Q: A lone phenylalanine sits among the charged and aliphatic residues of a site on this target, a pentapeptide repeat-containing protein from Amphritea. How does a 64-residue minibinder meet it?

Target: LNGAKLIEAKLIEAELNGANLIEAELNGADLIRAYCIEANLIEAKLNGAFFAGADLTRASLQYADLTKADFLDATIVGVKVHNAVIERNSSKEVTKELLRMKQEQEEQPTLF

Starting binder: MTEEEVKEEVAEYVAEYAGDDPEEVAFFYRRVDYLLVYRPDLNKEEVLENVLQAIEEDYEEESQ

Backbone model:
Amino acid sequence: LNGAKLIEAKLIEAELNGANLIEAELNGADLIRAYCIEANLIEAKLNGAFFAGADLTRASLQYADLTKADFLDATIVGVKVHNAVIERNSSKEVTKELLRMKQEQEEQPTLF
Amino acid sequence: MTEEEVKEEVAEYVAEYAGDDPEEVAFFYRRVDYLLVYRPDLNKEEVLENVLQAIEEDYEEESQ
């Protein structure tokens, strides 16, 4: 699925564990409760994507555009987010943790 | 309070920040729909409060 065009795709509860979504175009995609464990979303375009309830455990989101993505109730344990764009996100508590992880990862880039 | 009333209030609140923008309204309707299905512990007023707060966080998220 590298570079896939999935703009506004309906992916509710989709099984995407380990999927190769590098540079995928997912702006506005509906990813409610999607299973994205260890998914590779490096450089994906995720503007306005809806991740409510999604499982992003150990997903790779480096360099992704997450502007306006909604992470309500999402699982973000072990997510790689260095160099991602994280702005205008509606889920303050999850977004604050993502930003903390981003800062930590950017201070120790050899681990990511 | 009904689901329709929740959505009407959400749309009105979005309009205060973004005017008549159906894509913005649809974005926040997704949150309403999520909460109604996956958070049955919340009554309609609590769903509305959650979404109105999300709207504020989206549009009022600024460093001061």

A: All structures and binding effects here are computed, not measured. The binder's second helix lays Phe27, Arg30 and Arg31 against that phenylalanine, target Phe50, while its third helix reaches target Arg88 and Lys92. Each design alters the template, meaning the best binder so far.

Q: What does E61D do? Binder Glu61, in a loop, only grazes target Arg88 and Asn89.

A: Predicted binding is essentially unchanged, so the template stays. The shorter aspartate still brushes Arg88, and neither acid seems to contribute much.

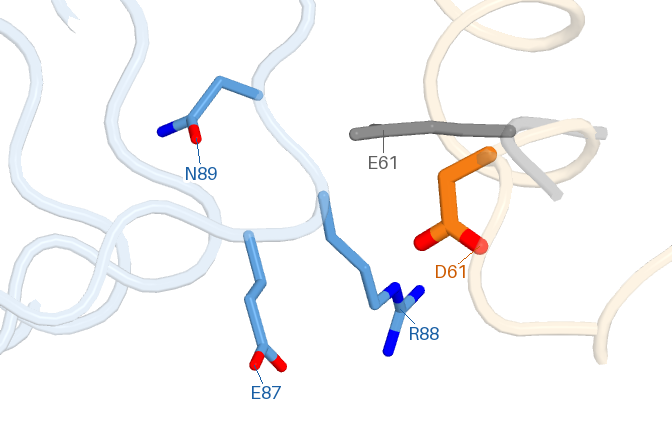
E61D beside target Arg88 and Asn89, with the old side chain gray, the new one orange and target residues blue. Each close-up shows one of several predicted models, with close polar atoms joined by dashes; the discussion ignores those that don't recur across predictions.

Q: And F27N/R31K? Binder Phe27 rests on target Phe50, Lys68 and Asp70; binder Arg31 lies against target Phe50 and Leu72 and salt-bridges Asp70.

A: The modelled interface deteriorates, and the binder cannot be placed reliably. Keeping a positive charge at 31 is not enough in this pair, though either change could be responsible.

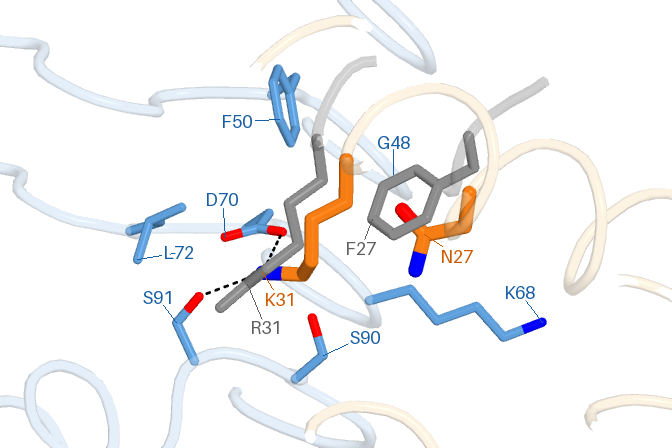
F27N/R31K near target Phe50, Lys68, Asp70 and Leu72.

Q: What about E57S/D58S, in the third helix? Binder Glu57 contacts target Lys92, and binder Asp58 salt-bridges target Lys68 and Arg88.

A: The modelled interaction gets stronger, and this becomes the template. Ser57 hydrogen-bonds to the target backbone at Asn89 and touches Ser90, while Ser58 bonds to it at Arg88. Binder Ala54 and Tyr59 also gain contacts, so smaller side chains may let the helix settle closer.

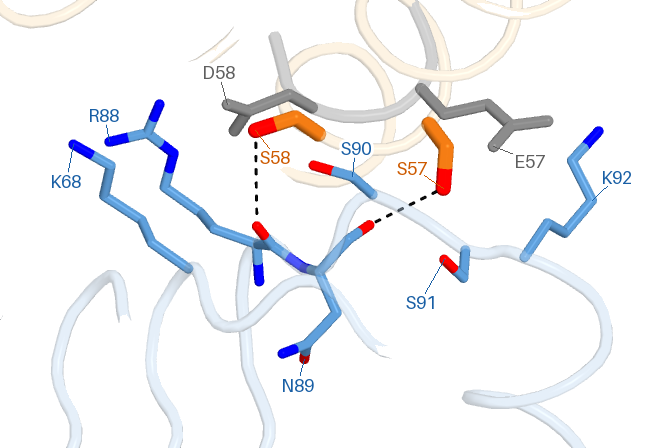
E57S/D58S with target Lys68 and the stretch from Arg88 to Lys92.

Q: How does F28L/R39V fare? Binder Phe28 just reaches target Ser90, and binder Arg39 just reaches target Asp73.

A: Predicted binding is sharply reduced, with no dependable pose. Such faint contacts do not explain so large a loss.

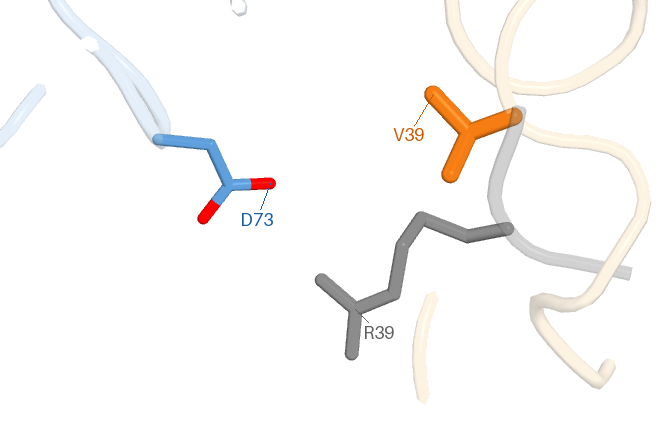
R39V beside target Asp73.

Q: What follows from R31H/Y34N? Besides Arg31, this replaces binder Tyr34, which covers target Ile32, Phe50, Ala52 and Leu72 and hydrogen-bonds to Asp73.

A: The modelled interface deteriorates greatly, leaving the binder's position uncertain. Both replacements are shorter and probably cover less of the nonpolar patch, but their effects cannot be separated.

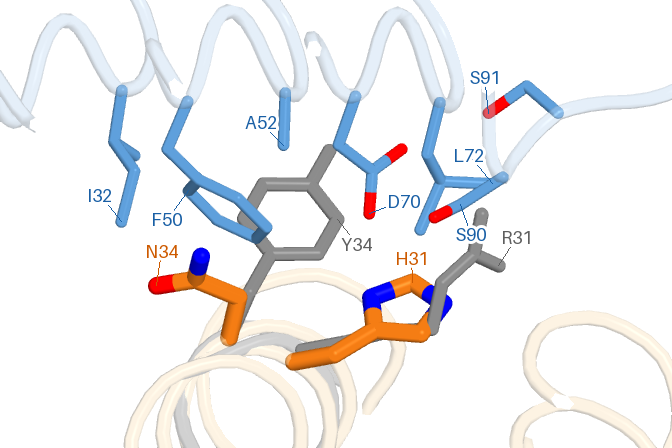
R31H/Y34N, overlaid on the template's pose, near target Ile32, Phe50, Asp70 and Leu72.

Q: And R31Y/S58T? Binder Arg31 pairs with target Asp70, and binder Ser58 bonds to the backbone of target Arg88.

A: The modelled interaction gets much weaker, and no trustworthy pose emerges. Tyrosine cannot make the salt bridge, and threonine's extra methyl group may also play a part.

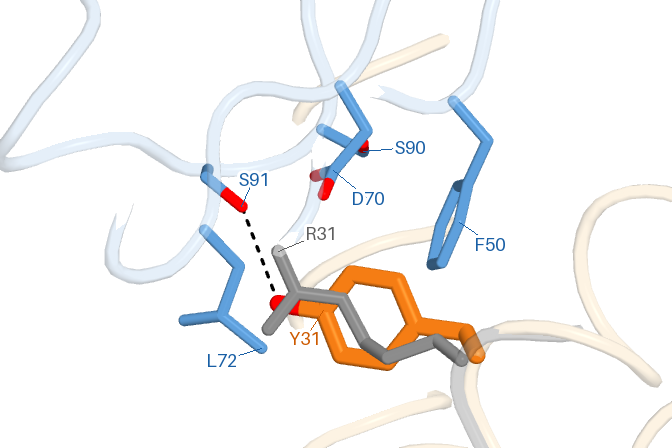
R31Y near target Phe50, Asp70 and Leu72.

Q: What does R31V do alone, in place of the arginine touching target Phe50, Leu72 and Asp70?

A: Predicted binding is greatly reduced, again without a clear placement. This isolates binder position 31: valine is nonpolar, but presumably lacks the reach and charge that suit this spot.

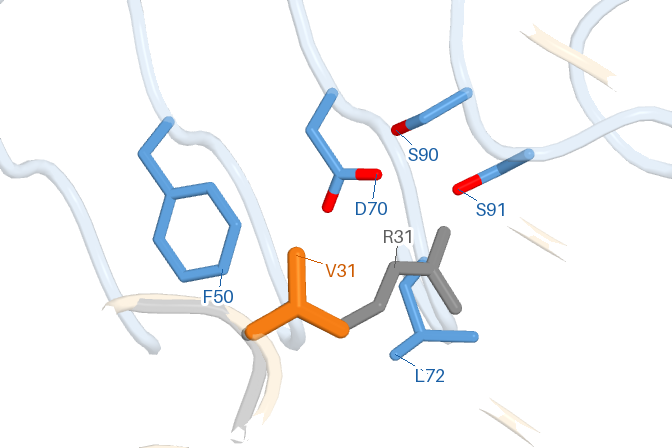
R31V with target Phe50, Asp70 and Leu72.

Q: How about E62A? Binder Glu62, in the terminal loop, has no lasting target contact.

A: The modelled interface is about as good as before, and the change is not kept. Alanine merely grazes target Lys92.

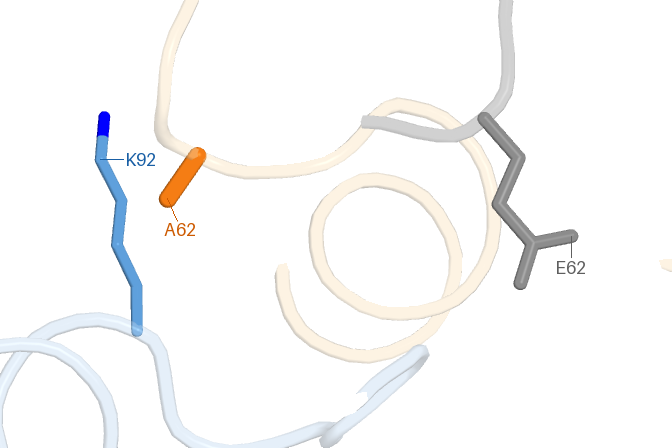
E62A near target Lys92, with the earlier binder overlaid on the new pose.

Q: What happens with Y34W/S57T? Binder Tyr34 hydrogen-bonds to target Asp73 from the nonpolar patch, and binder Ser57 to the backbone of target Asn89.

A: The modelled interaction gets far weaker. Tryptophan still covers the patch and adds target Arg33 and Gly53, while threonine rests on target Ser90 and Lys92. Both hydrogen bonds are gone, however, suggesting that extra packing does not replace them.

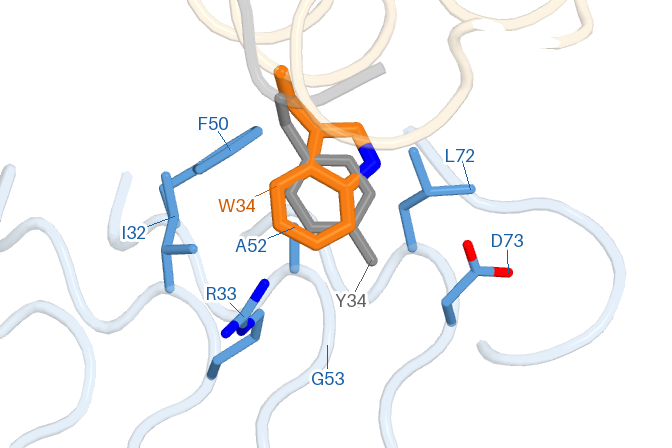
Y34W among target Ile32, Arg33, Phe50, Leu72 and Asp73.

Q: And R31M/N50H? Binder Arg31 spans target Phe50, Leu72 and Asp70, while binder Asn50 skims Leu72.

A: Predicted binding is much reduced. Histidine still skims Leu72, but methionine keeps only Phe50, and binder Glu24 loses its salt bridge to target Arg88. Given R31V, the missing arginine is the likelier cause.

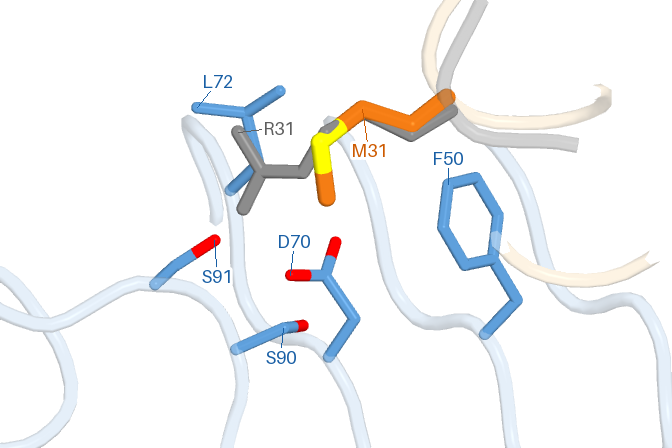
R31M beside target Phe50, Asp70 and Leu72.

Q: What does E24M do? Binder Glu24 forms salt bridges with target Lys68 and Arg88.

A: The modelled interface deteriorates. Methionine leans on Lys68 but makes neither bridge, so this basic pair apparently prefers an acid at binder position 24.

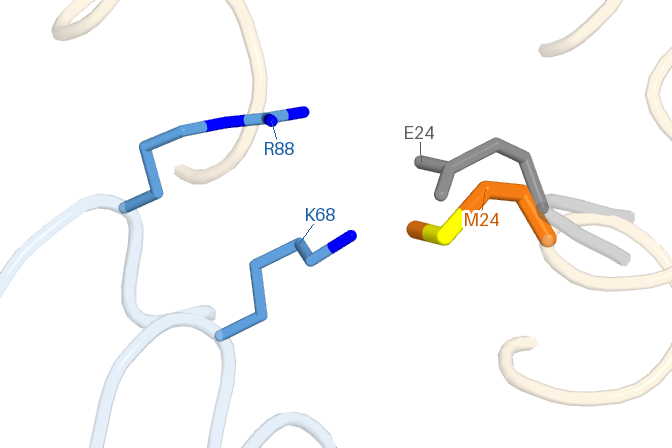
E24M with target Lys68 and Arg88.

Q: How does Y38R fare? Binder Tyr38 lies against target Ile32 and Arg33.

A: The modelled interaction gets weaker. The new arginine loses Ile32 and, while still touching Arg33, brings two positive charges together, which probably repel.

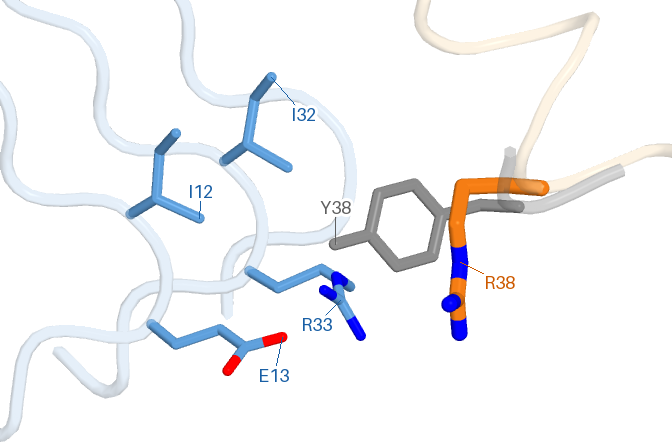
Y38R near target Glu13, Ile32 and Arg33.

Q: And L35I/R39E? Binder Leu35 sits on target Leu72, and binder Arg39 lightly touches target Asp73.

A: Predicted binding is reduced. Isoleucine keeps the Leu72 contact, while glutamate puts a negative charge near Asp73. Repulsion is plausible, although isoleucine's different shape could contribute.

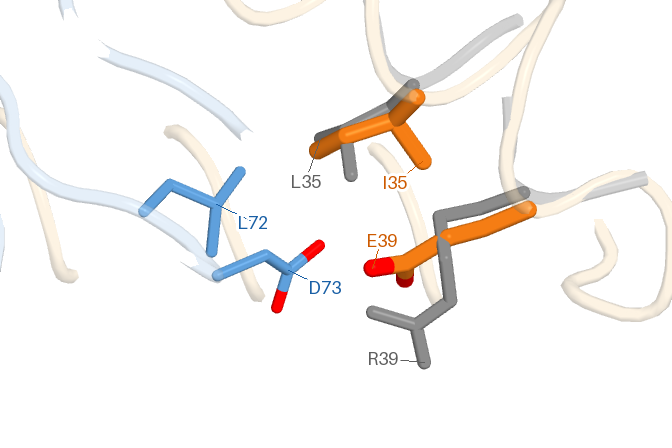
L35I/R39E beside target Leu72 and Asp73.

Q: What about D41E/E62A? Neither of these binder loop residues touches the target consistently.

A: The modelled interface improves, making this the template. Neither new residue has a stable contact, so the cause is unclear. Elsewhere, binder Phe27 gains target Asp70, and binder Arg30 trades a backbone hydrogen bond at target Gly48 for one at Ala29. E62A alone made little difference, which points to D41E or the combination.

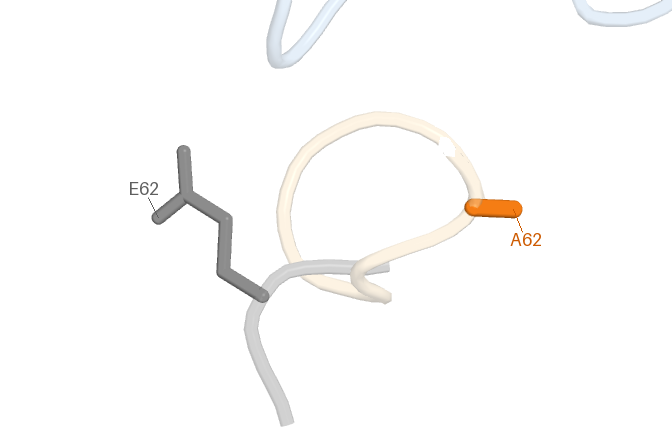
E62A, with the earlier binder overlaid on the new pose and no target residue near enough to draw.

Q: What does E61S do? In this template, binder Glu61 has no persistent target contact.

A: Predicted binding is about the same, and Glu61 stays. Serine hydrogen-bonds to the backbone of target Arg88, but binder Phe27 loses target Asp70, perhaps offsetting the gain.

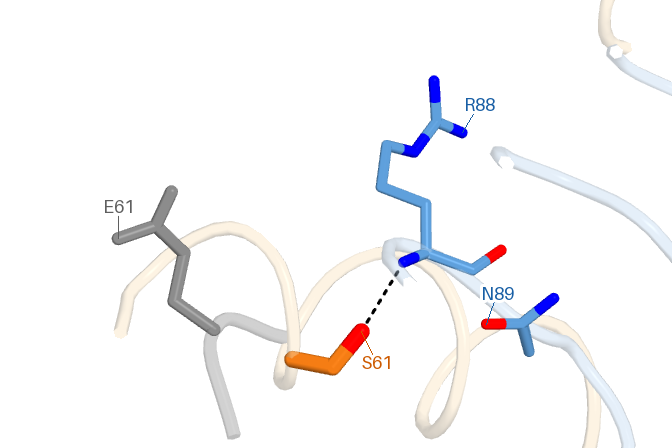
E61S near target Arg88 and Asn89.

Q: And F27M? Binder Phe27 now rests against target Gly48, Lys68 and Asp70.

A: The modelled interaction gets stronger, and the change is kept. Methionine lies against Lys68 only, while binder Arg30 shifts its backbone bond from target Ala29 back to Gly48. A flexible side chain may accommodate its neighbours better, though the contacts do not settle this.

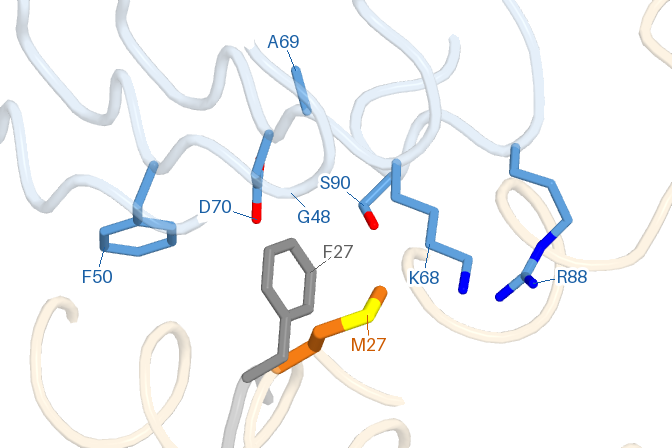
F27M among target Gly48, Phe50, Lys68 and Asp70.

Q: Which design is best overall?

A: The one carrying F27M/D41E/E57S/D58S/E62A. Its predicted binding is greatly improved over the start, and its interface is modelled with confidence.

Final binder: MTEEEVKEEVAEYVAEYAGDDPEEVAMFYRRVDYLLVYRPELNKEEVLENVLQAIESSYEEASQ

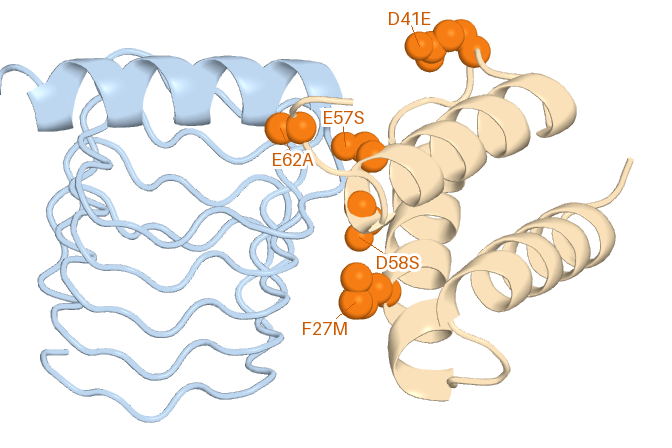
The final complex, with the target pale blue, the binder pale orange and side chains that differ from the start as orange spheres.

Q: So what does this target want from a binder?

A: The predictions favor a helix whose side chains combine packing with polar bonds. Binder Arg31 is the clearest case: in the final model it lies across target Phe50 and Leu72, salt-bridges Asp70 and hydrogen-bonds to Ser90 and Ser91. Binder Tyr34 likewise covers the nonpolar patch and bonds to target Asp73, although no design changes it alone.

Around these, they favor an acid at binder position 24 for target Lys68 and Arg88, methionine over phenylalanine at 27, and tyrosine over arginine at 38. Binder Leu35 covers target Leu72, and binder Arg39 ends up paired with target Asp73. Serines at binder positions 57 and 58, taken together, suit the target backbone at Arg88 and Asn89.

The predictions argue against replacing binder Arg31, trading hydrogen bonds for bulk, or placing like charges beside target Arg33 or, less certainly, Asp73.